The target is the large ribosomal subunit protein eL18 from Candidatus Marsarchaeota group 2. The site is a largely helical surface with neighbouring loops, where hydrophobic side chains lie between basic and acidic patches.

Target sequence: MRRTGPTNIWLRLLASRLIKYSNIYKCKVWRRIATDLLKPSRQRVAVNLSLIERSTAGGLTVIVPGSVLGSGQLSKPVKIAAYRFSATAKRKIIEAGGQALTLDELLEQNPKGKGVIILR

Starting binder, a 119-residue nanobody: EVQLVESGGGLVQPGRSLTLSCAASGFTSKYDPMGWYRQAPGKQRELVAAIVVDVTYYADSVKGRFTISRDNAKNSIYLQMNSLRPEDTALYYCARNPDGNYNEEEGVWGQGTQVTVSS

Backbone model:
């Protein structure tokens, strides 16, 4: 029988927190991210570093509402927040001088969502 | 390395209370999801309570009786268990990032502390 949403309680708790603070900070970005995270697992986002490299300039904050995978390279420092990073992705991000953040960490640092892009 | 050590279990009469503690050694982040699981003999391990920063979750079987809390200064989480019932008898485990959290950290589990509720 098909489920229409995630059964992972940890994702649901994260999404709940993002929705709460999207209302508090009046920033729809966090609600959009929560909506993406709550999709069935087969629809959940996975983004390789190659897409991030092609899609952004240094200095922008990237949000992946899912997993960041390690295929590709980064030639510039990028601040990236995601639900999950592969070990390879995290290493390459740090080696390029960037940051790999949890979504909770980014929410605390940038509650109004200034200067972010969402990649899918 | 992060290690989790549970304490506070024991034998108690129904209706009584216990407080479980879980101390983490090594580096932890206040953003790490933490939870209490339990496993009774012959049953699957089940999530009892969870905390992610300022949001909590409780299994229906323990709502209103159990409270999870976190003390980041002591690198510890707690489970206050009130109005204990025989069906709460189980080995209780503390877990950090049991879902393999968003910074690729593997889940970490304690060895467990036994809670036995009987007359």
């Amino acid at each position: 029988m098909r489920r229409t949403g995630p059964t992972n309680i940890w994702l649901r708790l994260l999404a709940s927190r993002l929705i709460k603070y999207s209302n508090i900070y009046k920033c729809k970005v966090w609600r959009r991210i929560a909506t993406d995270l709550l999709k069935p697992s087969r629809q959940r986002v996975a983004v390789n570093l190659s897409l991030i490299e092609r899609s952004t300039a240094g200095g922008l904050t990237v949000i992946v509402p899912g997993s960041v995978l390690g295929s590709g390279q980064l030639s510039k420092p990028v601040k990236i927040a995601a639900y999950r990073f592969s070990a390879t992705a995290k290493r390459k991000i740090i080696e390029a001088g960037g940051q790999a953040l949890t979504l909770d960490e980014l929410l605390e640092q940038n509650p109004k969502g200034k200067g972010v892009i969402i990649l899918r | 390395e992060v290690q989790l050590v549970e304490s506070g279990g024991g034998l108690v009469q129904p209706g009584r209370s216990l407080t479980l503690s879980c101390a983490a050694s090594g580096f932890t982040s206040k953003y790490d999801p933490m939870g209490w699981y339990r496993q009774a003999p012959g049953k699957q391990r089940e999530l009892v309570a969870a905390i992610v920063v300022d949001v909590t979750y409780y299994a229906d079987s323990v709502k209103g009786r159990f409270t999870i809390s976190r003390d980041n200064a002591k690198n510890s989480i707690y489970l206050q268990m009130n109005s204990l019932r025989p069906e709460d008898t189980a080995l209780y485990y503390c877990a950090r990032n049991p879902d393999g959290n968003y910074n690729e950290e593997e889940g970490v589990w304690g060895q467990g502390t036994q809670v036995t509720v009987s007359s």

All structures and outcomes here are a model's predictions, and none is measured. Numbering runs sequentially along each chain, without an antibody scheme.

At the start, target Trp10 is surrounded by binder Pro33, Tyr37, Leu47, Ala50, Val52, Pro98 and Asp99. CDR1 faces the target's acidic Asp104, Glu105 and Glu108, CDR2 reaches its basic Arg17 and Lys20, and CDR3 meets its Tyr83 loop. Each mutant is built on the running best, initially this nanobody.

In a word, the prediction for Tyr31Trp + Val53Thr is worse. Before the swaps, CDR1 Tyr31 lies against the acidic patch and hydrogen-bonds to target Glu108, while CDR2 Val53 rests on target Arg17. The mutant cannot be placed reliably, and neither swap can be blamed separately.

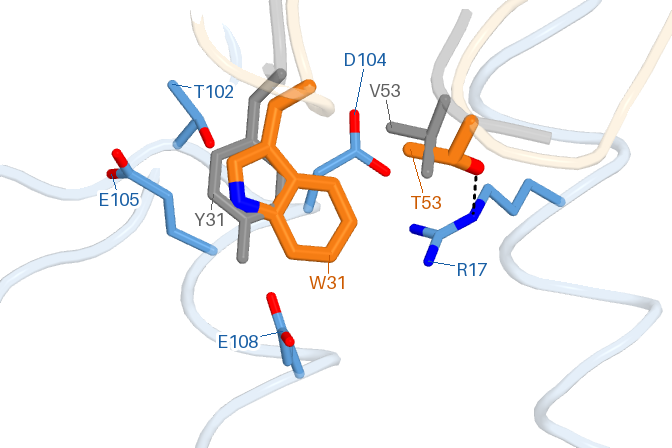
Tyr31Trp + Val53Thr, with old side chains gray, new ones orange, and target Arg17, Asp104, Glu105 and Glu108 blue. Each close-up shows one of several predicted models, with close polar atoms joined by dashes; some don't hold up in repeat predictions, and the text doesn't count them.

Computationally, the binder carrying Val53Gln binds less favorably than the running best. Glutamine still touches target Arg17, though it may suit that residue's aliphatic stem less than valine does. Elsewhere, binder Tyr102 leaves target Tyr83 and binder Asn103 reaches target Lys90.

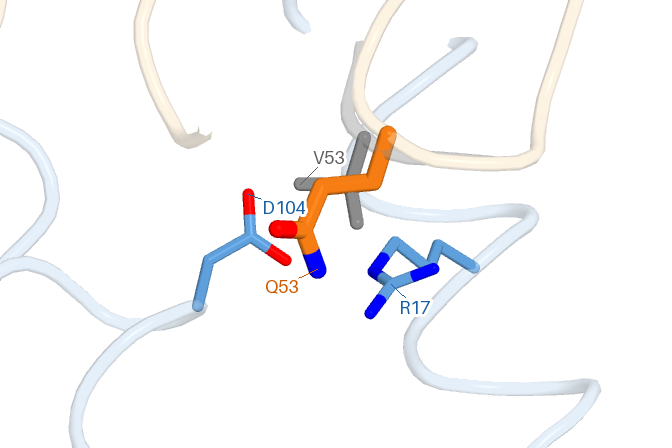
Val53Gln beside target Arg17 and Asp104.

Ser29Asn + Val53Arg registers as a large predicted regression. CDR1 Ser29 only grazes target Glu105 beforehand, and the mutant has no dependable pose. Repulsion between the new arginine and target Arg17 is plausible, but the pair leaves the cause open.

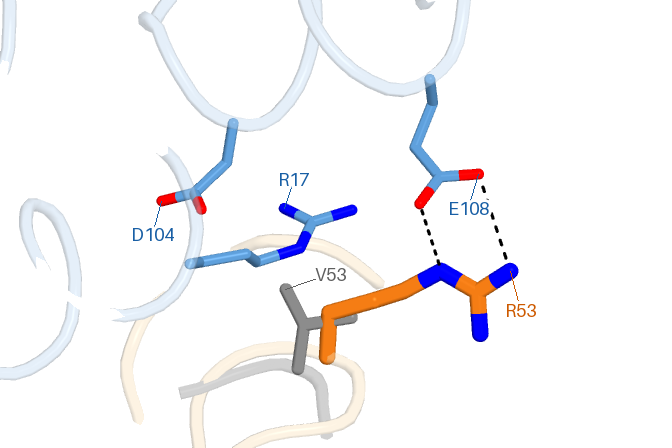
Val53Arg with target Arg17, Asp104 and Glu108.

With Met34Glu, modelled target engagement is comparable to the running best. Either side chain at this CDR1 position just brushes target Trp10. Some contacts change elsewhere, including loss of the hydrogen bond from binder Tyr102 to target Asp104, with little net effect. The swap is not kept.

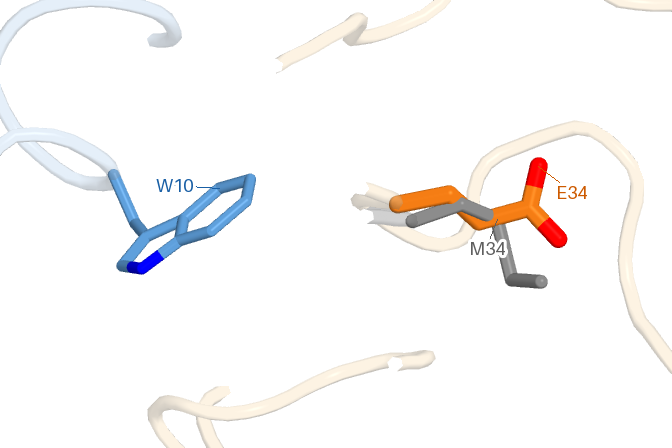
Met34Glu near target Trp10.

The short verdict on Asp99Lys is a worse prediction. The CDR3 aspartate hydrogen-bonds to target Asn8 and Tyr83 and leans on Trp10, whereas lysine finds no stable partner. The binder shifts and loses several other contacts with target Trp10, perhaps because a long, positive side chain cannot replace a short hydrogen-bond acceptor.

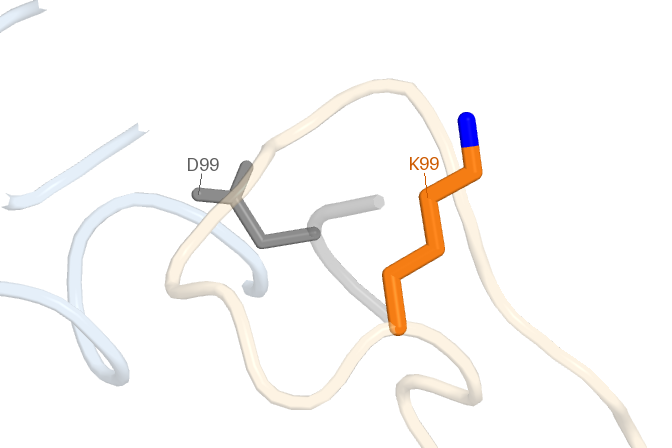
Asp99Lys, with the old binder laid onto the new pose and no target residue near enough to draw.

The Pro98Met mutant is computed to bind less well than the running best. Proline in CDR3 sits against target Trp10, but methionine makes no lasting contact, and binder Leu47, Val52 and Asp99 also lose that tryptophan. The rigid proline ring probably helps shape the loop around it.

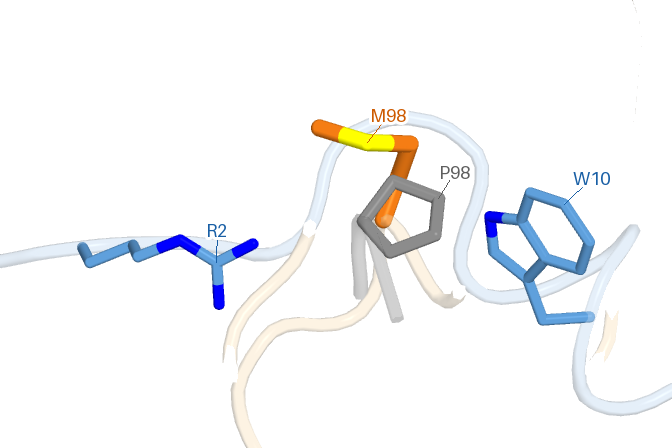
Pro98Met with target Arg2 and Trp10.

Ala50Met + Tyr102Trp marks a large step back in the model. Originally, CDR2 Ala50 touches target Trp10, and CDR3 Tyr102 contacts target Tyr83 and Thr102 and hydrogen-bonds to target Asp104. Both swaps add bulk and either could crowd the interface, but no trustworthy pose emerges to show it.

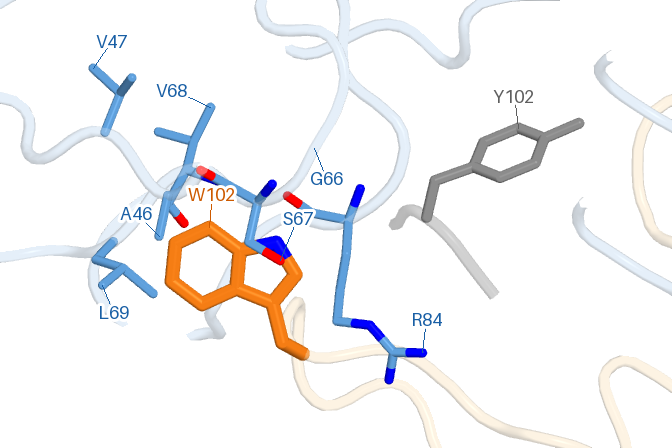
Tyr102Trp, laid onto the earlier design's pose, with target Val47, Ser67, Leu69 and Arg84.

Asn101Ser leaves predicted engagement about level. The CDR3 asparagine skims target Tyr83 and Arg84, and serine settles against Tyr83. The closer contact brings no evident benefit, so Asn101 stays.

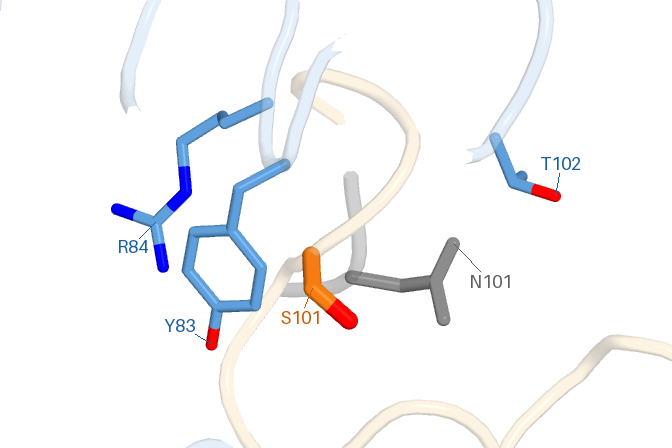
Asn101Ser beside target Tyr83, Arg84 and Thr102.

Summed up in a word, the prediction for Val52Leu is better. This CDR2 position trades target Trp10 for Leu14 while keeping Leu13, although binder Tyr57 loses its own contact with the latter. The longer side chain seems to fit the helix's leucine pair more fully. This mutant becomes the running best.

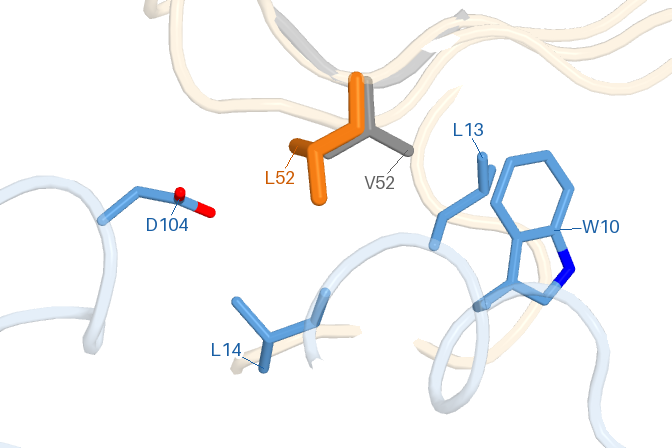
Val52Leu among target Trp10, Leu13, Leu14 and Asp104.

In the calculation, the binder with Asn103Thr binds comparably to the running best. Both CDR3 residues make only glancing contact around target Phe85, and binder Asp99 loses its hydrogen bond to target Asn8 at little apparent cost. The swap is set aside.

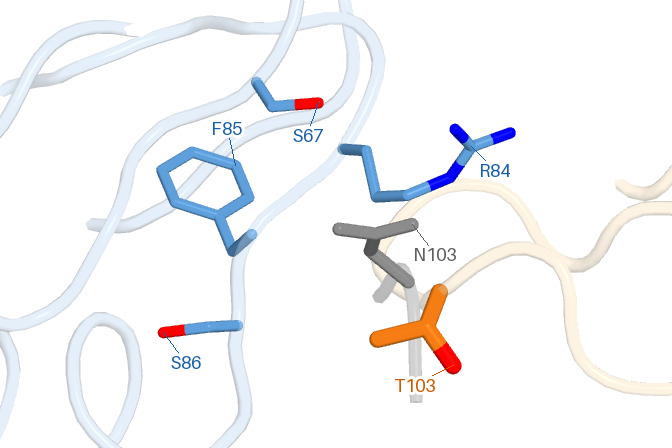
Asn103Thr near target Arg84, Phe85 and Ser86.

Tyr31Phe + Met34Ser counts as a predicted improvement. Phenylalanine keeps the ring against target Asp104, Glu105 and Glu108 without the hydrogen bond, so the hydroxyl appears dispensable. Serine, like methionine, hardly reaches target Trp10, and binder Leu52 gains target Arg17. Neither swap can be credited alone, and both are carried forward.

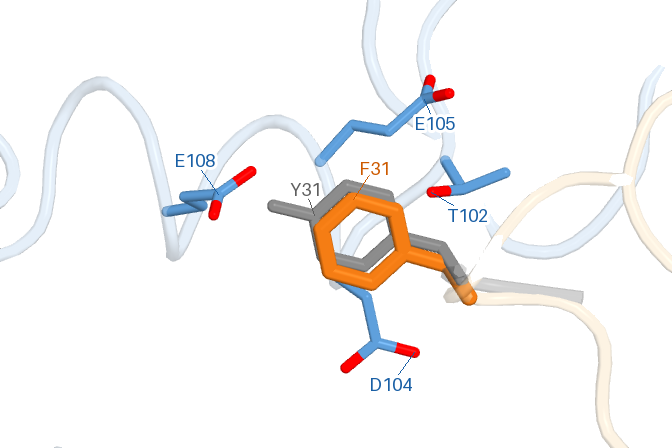
Tyr31Phe with target Thr102, Asp104, Glu105 and Glu108.

The computed effect of binder Glu104Asp on engagement is negligible. By now this CDR3 glutamate has no consistent partner, and aspartate merely grazes target Phe85, Ser86 and Ala87. Glutamate is retained.

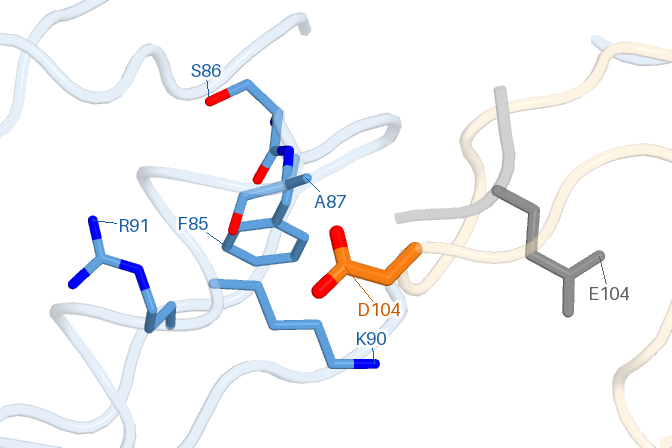
Binder Glu104Asp near target Phe85, Ser86 and Ala87.

For Ala50Ile, the model's one-word answer is worse. Isoleucine meets target Ile9 and Leu13 instead of Trp10. Binder Leu47 also loses that tryptophan, and binder Asp99 its hydrogen bond to target Asn8. Alanine's small size probably leaves room for the indole ring.

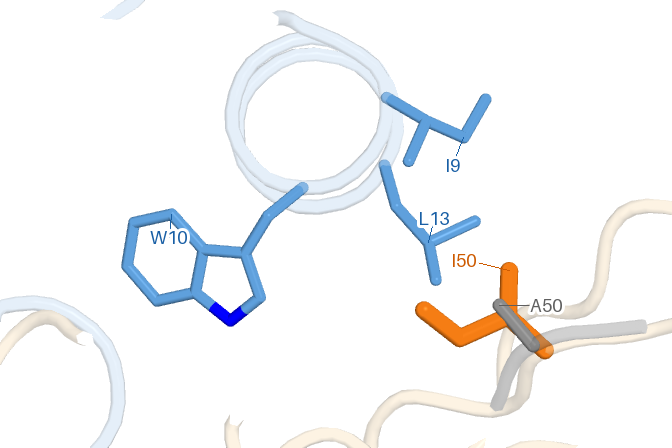
Ala50Ile beside target Ile9, Trp10 and Leu13.

The binder carrying Leu52Met + Asp99Leu is expected to bind less favorably than the running best. Methionine preserves contact with target Leu13, Leu14 and Arg17. Binder Leu99 forfeits the aspartate's hydrogen bonds, its contact with target Trp10 and a salt bridge it has by now formed with target Arg84, and the pose moves. Together with Asp99Lys, this points to position 99 without isolating it.

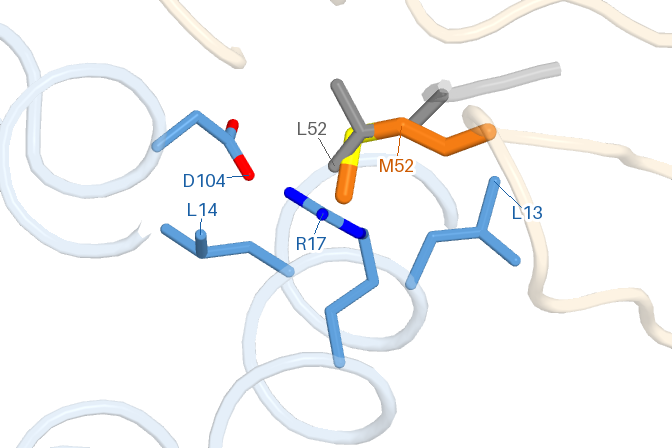
Leu52Met with target Leu13, Leu14, Arg17 and Asp104.

Lys30Trp + Val55Trp comes out as a large computed regression. The swaps remove the salt bridge from CDR1 Lys30 to target Glu108 and put a bulky ring where CDR2 Val55 fits against target Leu13 and Arg17. Either could be responsible, and the mutant's placement is too uncertain to say more.

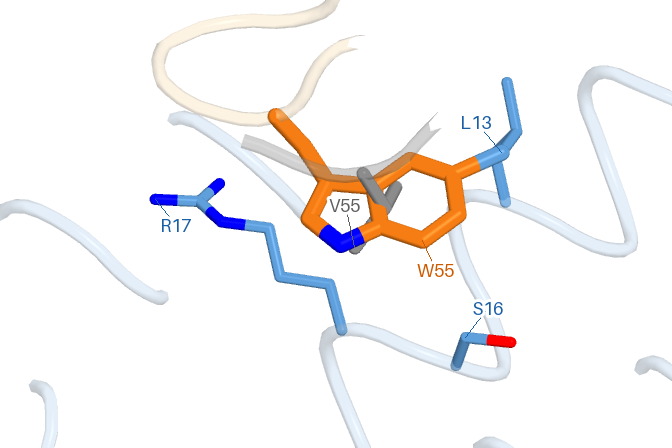
Val55Trp near target Leu13, Ser16 and Arg17.

Asn103Ile improves predicted engagement over the running best. Asparagine touches target Lys90 at this stage, whereas isoleucine lies against target Tyr83 and Arg84. The binder repositions: its framework Tyr37 and Leu47 release target Trp10, while its Tyr102 gains target Trp10, Leu14 and Tyr83. Since threonine is neutral here in an earlier background, the larger hydrophobic surface may be what matters. The swap is kept.

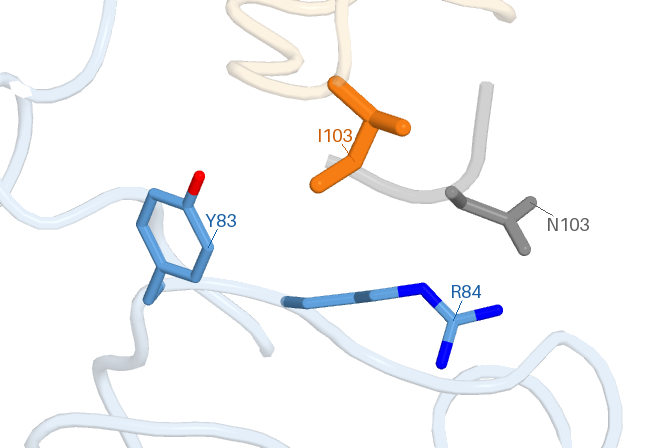
Asn103Ile with target Tyr83 and Arg84, the old binder laid onto the new pose.

Put briefly, Tyr102Leu is predicted to be worse. The binder's tyrosine now contacts target Trp10, Leu14, Tyr83 and Thr102, and hydrogen-bonds to target Asn8, Leu103 and Asp104. Leucine moves to target Phe85 and Lys90 as the pose changes. The framework regains target Trp10, but binder Ile103 loses target Tyr83. Leucine presumably cannot stand in for the ring and its hydroxyl, and tyrosine stays.

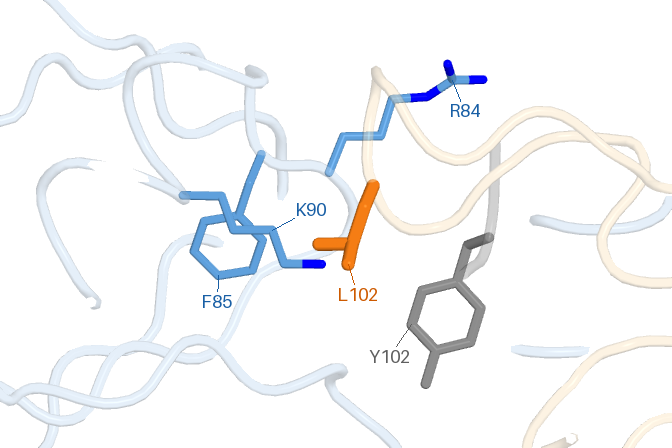
Tyr102Leu with target Arg84, Phe85 and Lys90, the old binder laid onto the new pose.

The overall best carries Tyr31Phe + Met34Ser + Val52Leu + Asn103Ile. It is predicted to be far better than the start, with a confidently modelled interface.

Final sequence: EVQLVESGGGLVQPGRSLTLSCAASGFTSKFDPSGWYRQAPGKQRELVAAILVDVTYYADSVKGRFTISRDNAKNSIYLQMNSLRPEDTALYYCARNPDGNYIEEEGVWGQGTQVTVSS

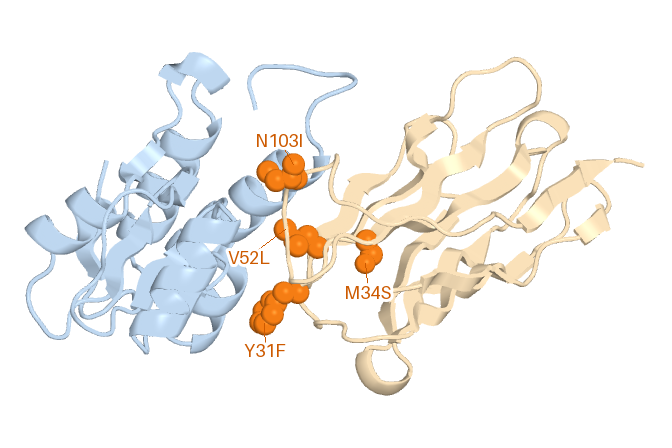
The final complex, with the target pale blue, the binder pale orange and side chains that differ from the start as orange spheres.

The predictions favor a hydrophobic centre flanked by complementary charges. Binder Tyr102 supplies a ring against target Trp10, Leu14 and Tyr83 along with hydrogen bonds, while compact binder Pro33 and Ala50 also meet the tryptophan. Leucine at binder position 52 suits target Leu13 and Leu14, isoleucine at 103 suits target Tyr83 and Arg84, and valines at 53 and 55 suit target Arg17. On the flanks, binder Phe31 covers the acidic patch, binder Lys30 pairs with target Glu108, and binder Asp54, never swapped, pairs with target Arg17 and Lys20.

The predictions disfavor extra bulk at binder position 50, long polar side chains at 53, leucine at 102, and tryptophans at 30 and 55 together. They also favor keeping binder Pro98 and Asp99, though that evidence predates the final pose. Conservative swaps at lightly engaged binder positions 101 and 104 change little.